A nanobody against a VapC family toxin

The target is a type II toxin-antitoxin system VapC family toxin from Cytophagales: MNQNTHILDTNILVLFVKNANFSQYFKAIYLDDSAKRVAVSIVSIGELDSIILQNEWGQKKIYQLNTILKNLDVISINNQAQVQAYSVLDAFSQGKLKNNPLPSGMTARNMGKNDLWIAATAYAISATLITTDKDFAHLDPQFITVDCIDIQRFK

The starting nanobody, numbered sequentially along its chain: QVQLQESGGGLVQPGGSLRLSCAASGRTSNIFQMSWFRQAPGKEREFVATAQVINGRTFYADSVQGRFTVSRDNAKNTVYLQMNSLKPEDTAVYYCAIIGFLGPTDPEEYWGQGTQVTVSS

Modelled complex:
């Protein structure tokens, strides 16, 4: 799998439900293209369910979310490639690998645990990670491809 | 224990080519990533190239992009660095490094002994 497989961070799903302009864009580019496989990590499902509970989403938002989820592959955390990638990406992000330091000009960071699992899954399935979060940028291009969407485009 | 042995270095004229090899031996379980670094006299060791085993990605330092190519031979547990259009500034000792797992949860970093590359007329 390569540039036709995409995995979403959690915020992409939140934006799809809450921003009509983003929803139209995302549908046209990713969901309506039958050559593209779009996936989401099981950890994002947990985060979404928590968001739904905390923000008391109504039935319309839940229906919209379930509509997009029907088009997505939900990827479990279930293999050694994901676990190994998690450990290496985390150590790399913190600048703690002896034989693979962060590139010049990049600052060490402590990535969120769910973000690490999402990135590790992107690595393991050779997917492009679609995000609005700059915290993944240091992983591109050495480990994964990151497409960081500028949300200002969808005001 | 994993042992890394680089080979293929030597003296070459500017514009020439060399192919470096890095062979892993001993306890060589699950290699996750292999990299090449180089160190010129009086300078800090610098990154050259990386190959990811699981997803096949490669990544190169700007100074070698388009001139160097990293590849692997899984059957021989060997990584290669093809160096073309060599320049005097490529003169250095070249080191192979790996990130590997000896067991399910036993990550290790290994560093080779180096091979000299000299580019001069």
């Amino acid at each position: 799998m390569n540039q036709n497989t995409h995995i979403l961070d959690t915020n992409i799903l939140v934006l799809f439900v809450k921003n009509a302009n983003f929803s139209q864009y995302f549908k046209a580019i990713y969901l309506d293209d039958s050559a593209k496989r779009v996936a989401v990590s099981i950890v994002s499902i947990g985060e979404l369910d928590s968001i739904i509970l905390q923000n008391e989403w109504g039935q319309k938002k839940i229906y919209q979310l379930n509509t997009i989820l029907k088009n997505l592959d939900v990827i479990s955390i279930n293999n050694q490639a994901q676990v190994q990638a998690y450990s290496v990406l985390d150590a790399f992000s913190q600048g703690k690998l002896k034989n693979n330091p962060l590139p010049s000009g990049m600052t060490a960071r402590n990535m969120g645990k769910n973000d690490l699992w999402i990135a590790a899954t992107a690595y393991a399935i050779s997917a492009t990670l679609i995000t609005t979060d700059k915290d993944f940028a240091h992983l591109d291009p050495q480990f994964i491809t990151v497409d960081c969407i500028d949300i200002q485009r969808f005001k | 224990q994993v042992q890394l042995q680089e080979s293929g270095g030597g003296l070459v004229q500017p514009g020439g080519s060399l192919r470096l090899s890095c062979a892993a031996s001993g306890r060589t379980s699950n290699i996750f990533q292999m990299s090449w670094f180089r160190q010129a006299p009086g300078k800090e060791r610098e990154f050259v190239a990386t190959a990811q085993v699981i997803n096949g990605r490669t990544f190169y330092a700007d100074s070698v992009q388009g001139r160097f190519t990293v590849s692997r031979d899984n059957a021989k547990n060997t990584v290669y660095l093809q160096m073309n259009s060599l320049k005097p500034e490529d003169t250095a000792v070249y080191y192979c490094a790996i990130i590997g797992f000896l067991g399910p949860t036993d990550p290790e970093e290994y560093w080779g002994q180096g091979t000299q590359v000299t580019v001069s007329s």

Nobody has measured binding here; every structure and outcome is a computed prediction.

1. Our first mutant combines F59R, P107M and E109I, and is classified as strongly affinity-enhancing in prediction. In the binder's CDR2, Phe59 rests on target Pro141 and Gln142. Arg59 instead lies along target Phe143 and Ile144, hydrogen-bonds to the Phe143 backbone, and takes over binder Arg57's bond to target Thr145. In CDR3, Met107 reaches target Val88 and Leu97, where proline has no lasting contact. Ile109 gives up glutamate's backbone bonds but stays against target Leu97 and Lys98, and binder Trp111 now bonds to the Lys98 backbone. Added hydrophobic contact plausibly helps, though the mutations share the credit. This becomes the running best.

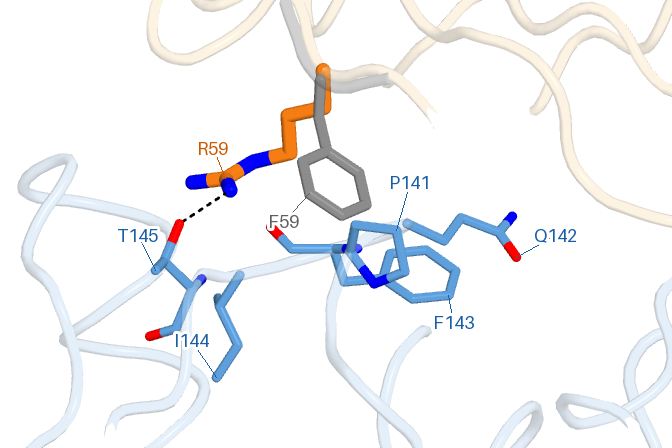
F59R beside target Pro141 to Thr145, with the old binder laid onto the new pose, the old side chain gray, the new one orange and target residues blue. Throughout, dashed lines are the polar contacts of just the one model drawn; the text counts only contacts that most of the models share.

2. For R57Y with I99F, predicted affinity is severely compromised. Tyr57 sits on target Ser126 just as arginine does. In CDR3, Phe99 keeps isoleucine's contact with target Val88 and adds Phe143, but binder Gln33 loses Phe143, and binder Gln52 trades its bonds to the target's Gln142 and Phe143 backbone for one to Tyr123. The ring may be crowding its neighbours, though Tyr57 could also contribute. We keep neither.

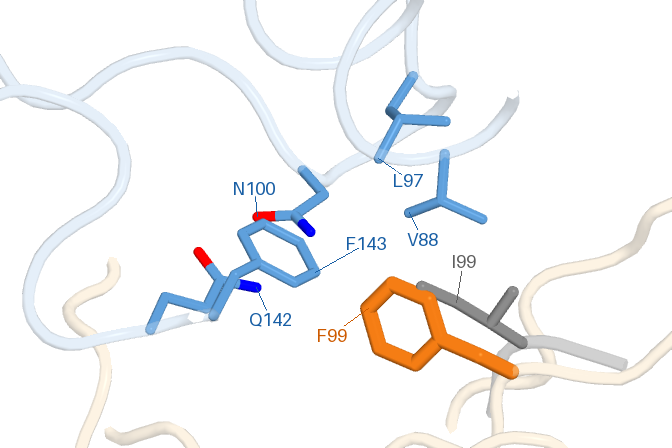
I99F with target Val88, Leu97, Asn100, Gln142 and Phe143.

3. With I99L alone, the modelled interface is likely worse than that of the running best. Leucine still touches target Val88, while binder Arg59 shifts its backbone bonding from target Phe143 to Pro141 and Ile144. These contacts don't readily explain the loss. Since the two side chains are the same size, I suspect shape matters, with isoleucine branching closer to the backbone. Ile99 stays.

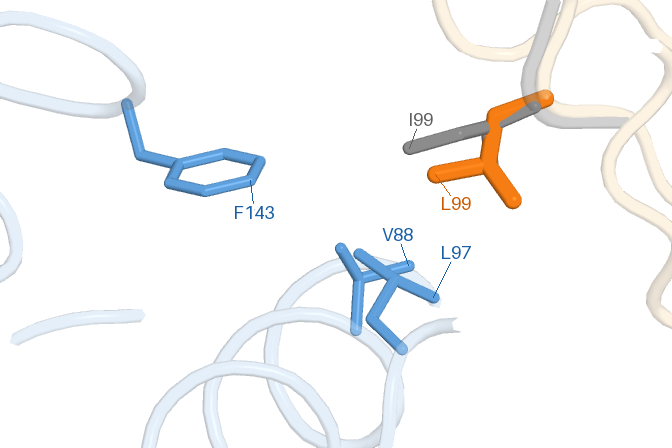
I99L with target Val88, Leu97 and Phe143.

4. Now Q33E, which improves predicted affinity for the target. In CDR1, Gln33 hydrogen-bonds to target Tyr123 and leans on Phe143. Glu33 preserves both contacts and also packs against Tyr123. A carboxylate is a strong acceptor for a tyrosine hydroxyl, so the likely benefit is a better hydrogen bond with almost no change in shape. Glu33 joins the running best.

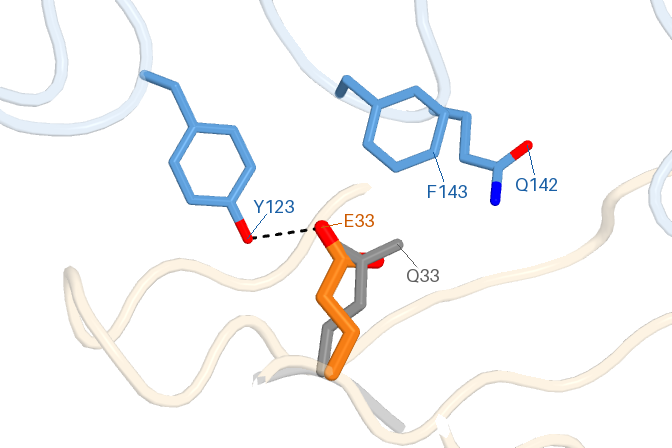
Q33E with target Tyr123, Gln142 and Phe143.

5. The way I read the prediction, S29F with G103S is a loss for binding. Neither position, in CDR1 and CDR3 respectively, touches the target consistently before or after, so contacts offer no explanation. An exposed phenylalanine or the loss of a flexible glycine might unsettle the loops, but that is speculation. Both are dropped.

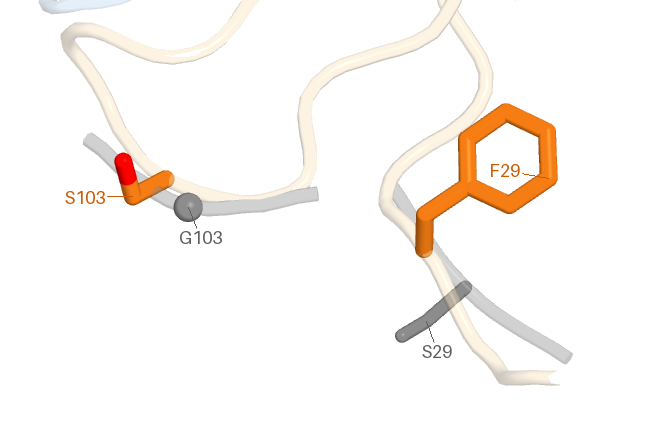
S29F and G103S, with the old binder laid onto the new pose and no target residue near enough to draw.

6. The next mutant, I109F, is classified as affinity-reducing in prediction. In the running best, Ile109 only grazes target Lys98 and Asn100. Phe109 settles on target Leu97, but the framework's Trp111 loses both its bond to the target's Lys98 backbone and its contact with Asn100. The ring seems to gain its own contact at a neighbour's expense, so we retain isoleucine.

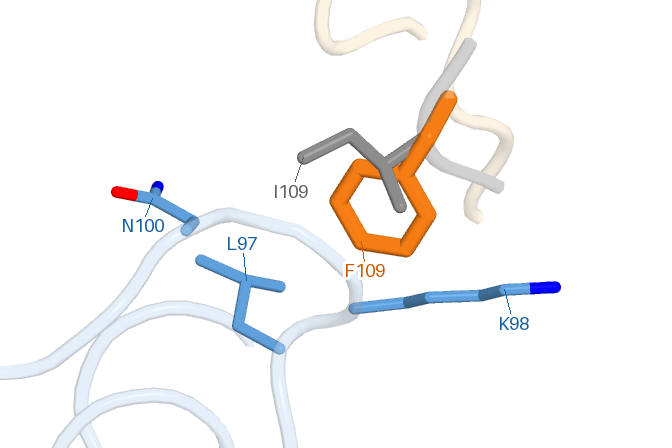
I109F with target Leu97, Lys98 and Asn100.

7. For R57V with G103S, predicted affinity is essentially unaltered. Arg57 lies against target Ser126, the shorter valine touches target Met1 instead, and binder position 103 remains away from the interface. Unless the two effects cancel, Arg57 looks dispensable, which makes sense now that binder Arg59 supplies the bond to target Thr145. The running best is unchanged.

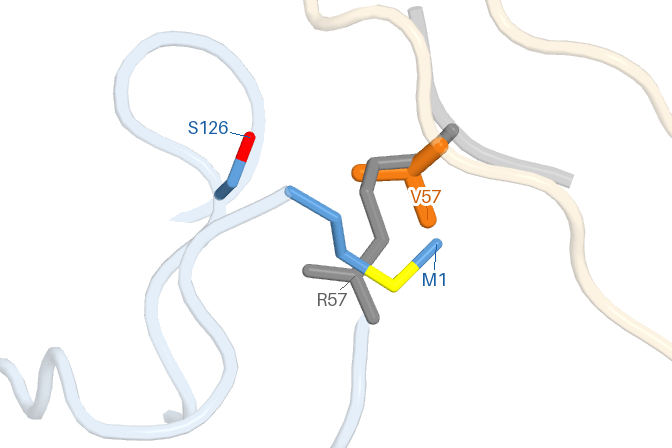
R57V with target Met1 and Ser126.

8. With I99W, the modelled interface is likely far worse than that of the running best. Where isoleucine touches target Val88, tryptophan also reaches Leu97, Asn100, Gln142 and Phe143. Yet binder Trp111 again loses its bond to the target's Lys98 backbone. Touching more residues need not mean fitting better: the indole may wedge the surfaces apart. Together with leucine and phenylalanine, this suggests a site particular about both size and shape, and Ile99 remains.

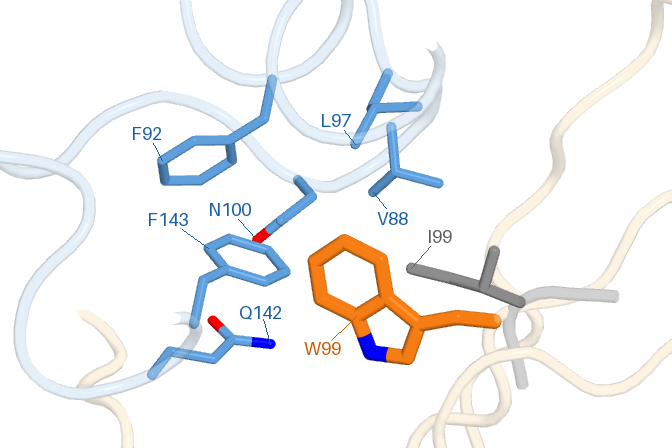
I99W with target Val88, Phe92, Leu97, Asn100, Gln142 and Phe143.

9. Take F32R, N55R and F101N together: they greatly weaken predicted affinity. In the running best, binder Phe32 covers target Gln84, Ala85, Val88 and Tyr123, binder Phe101 joins it on Gln84 and Val88, and binder Asn55 bonds to the Tyr123 backbone. The mutant has no reliable placement, so there are no new contacts to inspect. Stripping two aromatic rings from a largely nonpolar helical surface is a plausible cause, though Arg55 may contribute. We discard all three.

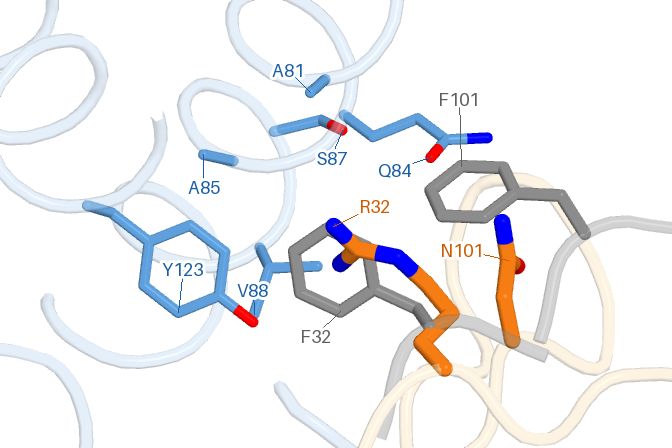
F32R and F101N with target Ala81, Gln84, Ala85, Ser87, Val88 and Tyr123.

10. As I see it, Q52R is a large predicted loss for binding. Gln52, in CDR2, rests on target Tyr123 and hydrogen-bonds to the backbone of Gln142 and Phe143. With arginine, the complex can no longer be modelled with confidence. An amide can both donate and accept hydrogen bonds, while arginine's longer, charged side chain only donates and probably cannot reproduce that geometry. Gln52 stays.

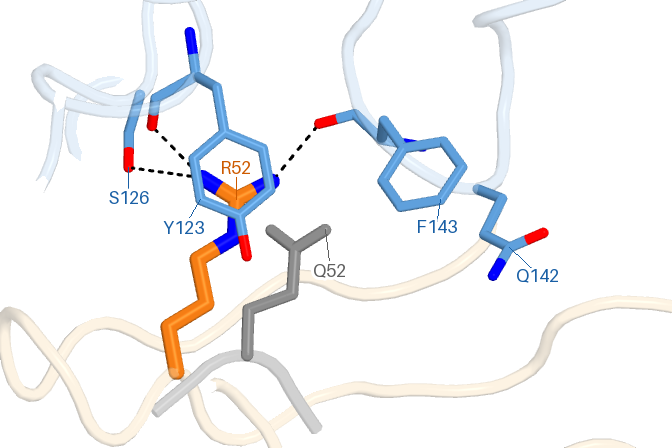
Q52R with target Tyr123, Ser126, Gln142 and Phe143.

11. The mutant carrying E33G and F101Y is classified as strongly affinity-reducing in prediction, and its position on the target is uncertain. Glycine removes the side chain that bonds to target Tyr123 and packs against Phe143. Tyrosine adds a hydroxyl to the ring lying on target Gln84 and Val88. The deletion looks the more drastic change, but this pair cannot establish that. Neither is kept.

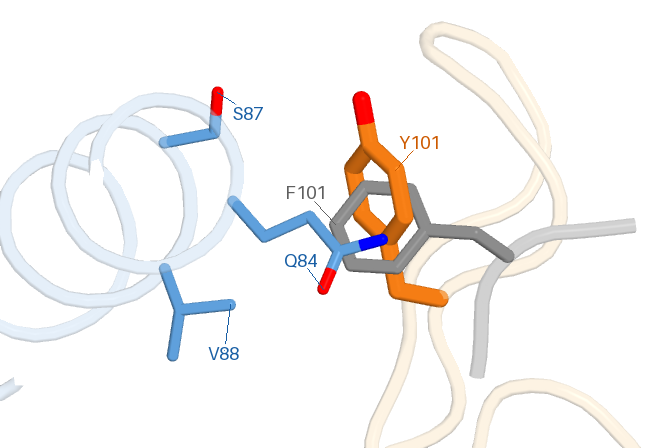
F101Y with target Gln84, Ser87 and Val88.

12. For E33F, N55Y and F101L, predicted affinity is badly compromised, and no dependable binding arrangement emerges. Bulky rings replace the two small polar groups that bond to target Tyr123, one to its side chain and one to its backbone. Leucine stays hydrophobic but offers target Gln84 and Val88 no flat face. Any of these could matter, and we leave all three behind.

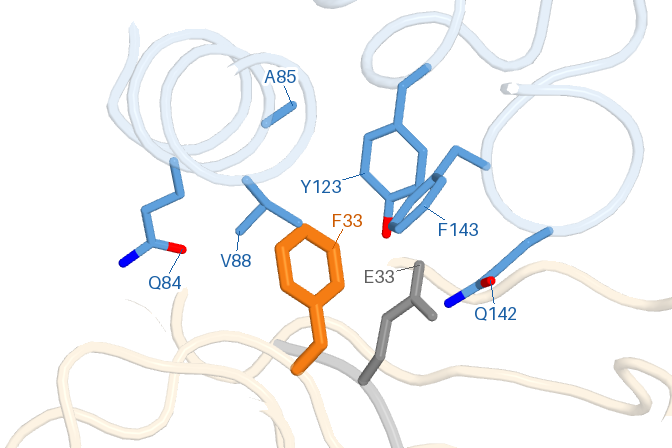
E33F with target Gln84, Ala85, Val88, Tyr123, Gln142 and Phe143.

13. With I54S and M107V, the modelled interface is likely worse than that of the running best. Ile54, in CDR2, packs against target Ala81, whereas serine only brushes Ala81 and Tyr123. Likewise, Met107 sits on target Val88, which valine scarcely reaches. Binder Arg59 picks up target Pro141, apparently without making up the difference. Both sites may need nonpolar reach, though we cannot divide the loss between them. Ile54 and Met107 remain.

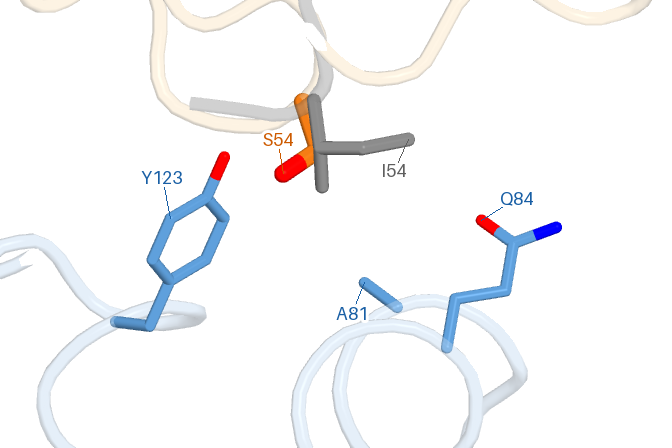
I54S with target Ala81, Gln84 and Tyr123.

14. Next, E33W with N55W sharply weakens predicted affinity and leaves the binder's placement unresolved. Glu33 and Asn55 both hydrogen-bond to target Tyr123, and two large indoles are unlikely to fit the same space or make the same bonds. This suggests that the surface around Tyr123 prefers compact polar partners, although neither mutation is tested alone. The running best stands.

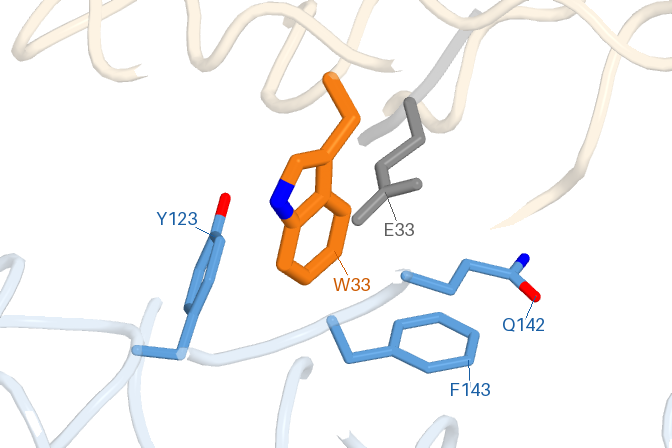
E33W with target Tyr123, Gln142 and Phe143.

15. My reading is that R57V with G100V is a predicted gain for binding. Val57 exchanges arginine's packing on target Ser126 for glancing contact with Met1 and Ser126. Binder position 100 has no persistent contact as either glycine or valine, but binder Ile109 now packs against target Asn100. Because R57V is neutral alongside G103S, I suspect Val100 helps, perhaps by stiffening CDR3, but no mutant isolates it. Both enter the running best.

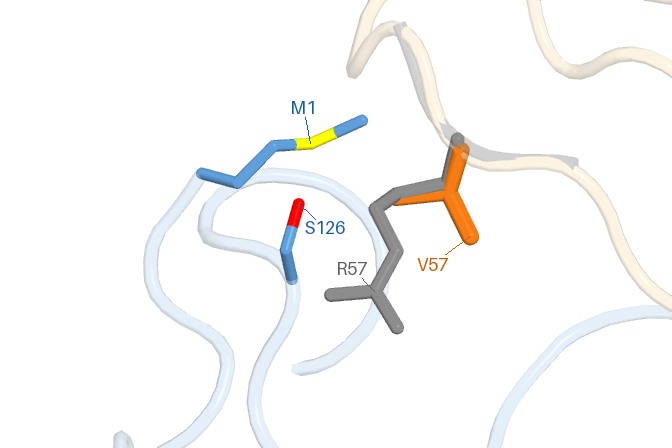
R57V with target Met1 and Ser126.

16. On this new background, the mutant I109F is classified as affinity-reducing in prediction. Ile109 now lies against target Leu97, Lys98 and Asn100, and phenylalanine keeps only Leu97 and Asn100. Binder Trp111 once more loses its Lys98 backbone bond and its Asn100 contact, and binder Phe37 comes off target Pro101. Seeing this twice strengthens the inference that a ring here disturbs the framework's fit to the target loop. Ile109 stays.

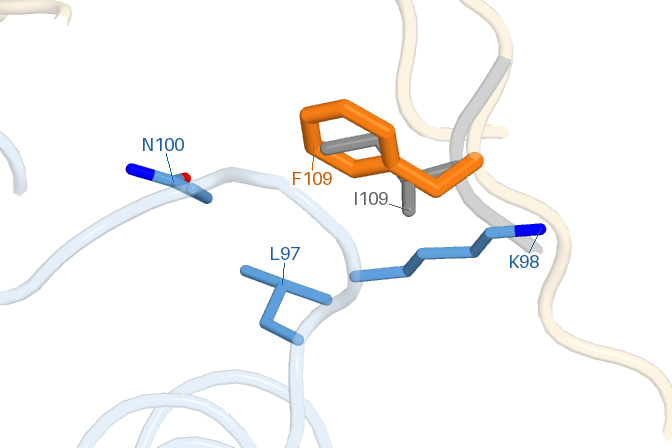
I109F with target Leu97, Lys98 and Asn100.

17. For Q52N with R59F, predicted affinity is heavily compromised, and the binder finds no convincing position. Asparagine keeps the amide but is one carbon shorter, perhaps too short to reach the target's Gln142 and Phe143 backbone. Phenylalanine cannot make arginine's bonds to target Ile144 and Thr145. The starting design does dock with Phe59, which casts suspicion on Asn52, though the backgrounds differ. Neither is carried forward.

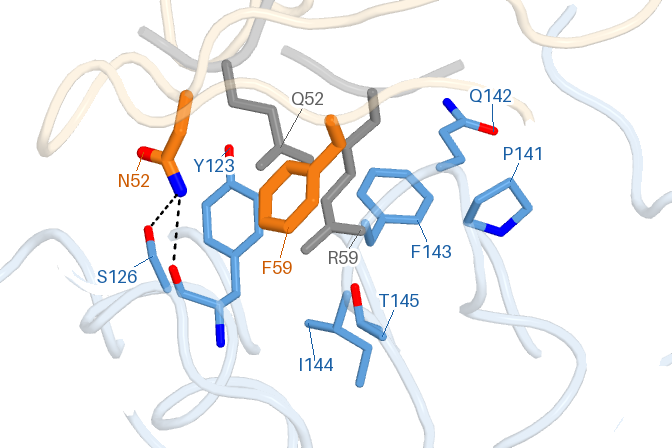
R59F and Q52N with target Tyr123, Ser126 and Pro141 to Thr145.

The best design overall is mutant 15, which carries Q33E, R57V, F59R, G100V, P107M and E109I. It has a confidently modelled interface and is predicted to bind far better than the starting nanobody: QVQLQESGGGLVQPGGSLRLSCAASGRTSNIFEMSWFRQAPGKEREFVATAQVINGVTRYADSVQGRFTVSRDNAKNTVYLQMNSLKPEDTAVYYCAIIVFLGPTDMEIYWGQGTQVTVSS

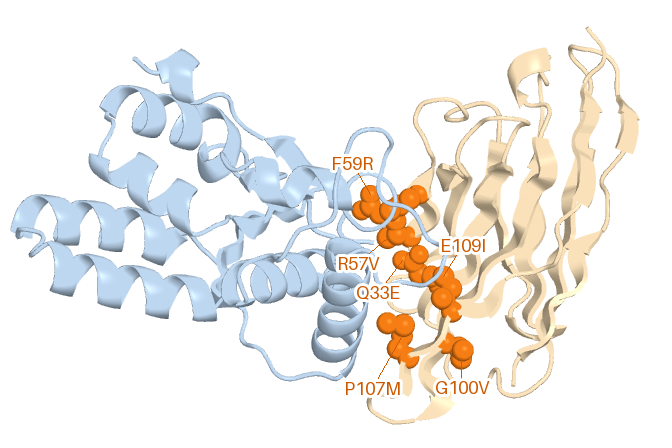
The whole final complex, with the target pale blue, the binder pale orange and side chains that differ from the start as orange spheres.

So what does this target want? On its helical surface, from Ala81 to Val88, the predictions favor hydrophobic cover from binder Phe32, Ile54, Ile99, Phe101 and Met107. Ile99 is the best tested of these, while the evidence for the others comes from contacts and combined mutations. Around target Tyr123 and the stretch from Gln142 to Thr145, they favor well-placed polar groups: an acceptor at binder Glu33, amides at Gln52 and Asn55, and a long donor at Arg59. Along the target loop from Leu97 to Pro101, they favor a compact aliphatic residue, binder Ile109, that leaves the framework's Trp111 and Phe37 in contact. Binder position 57 appears able to do without its arginine, and Val100 may help indirectly.

The predictions argue against leucine or aromatic rings at binder position 99, phenylalanine at 109 and arginine at 52, and, less directly, against bulky rings at 33 and 55 or shrinking the hydrophobic side chains. Above all, they disfavor extra contacts made at the cost of a neighbour's hydrogen bonds to the target backbone.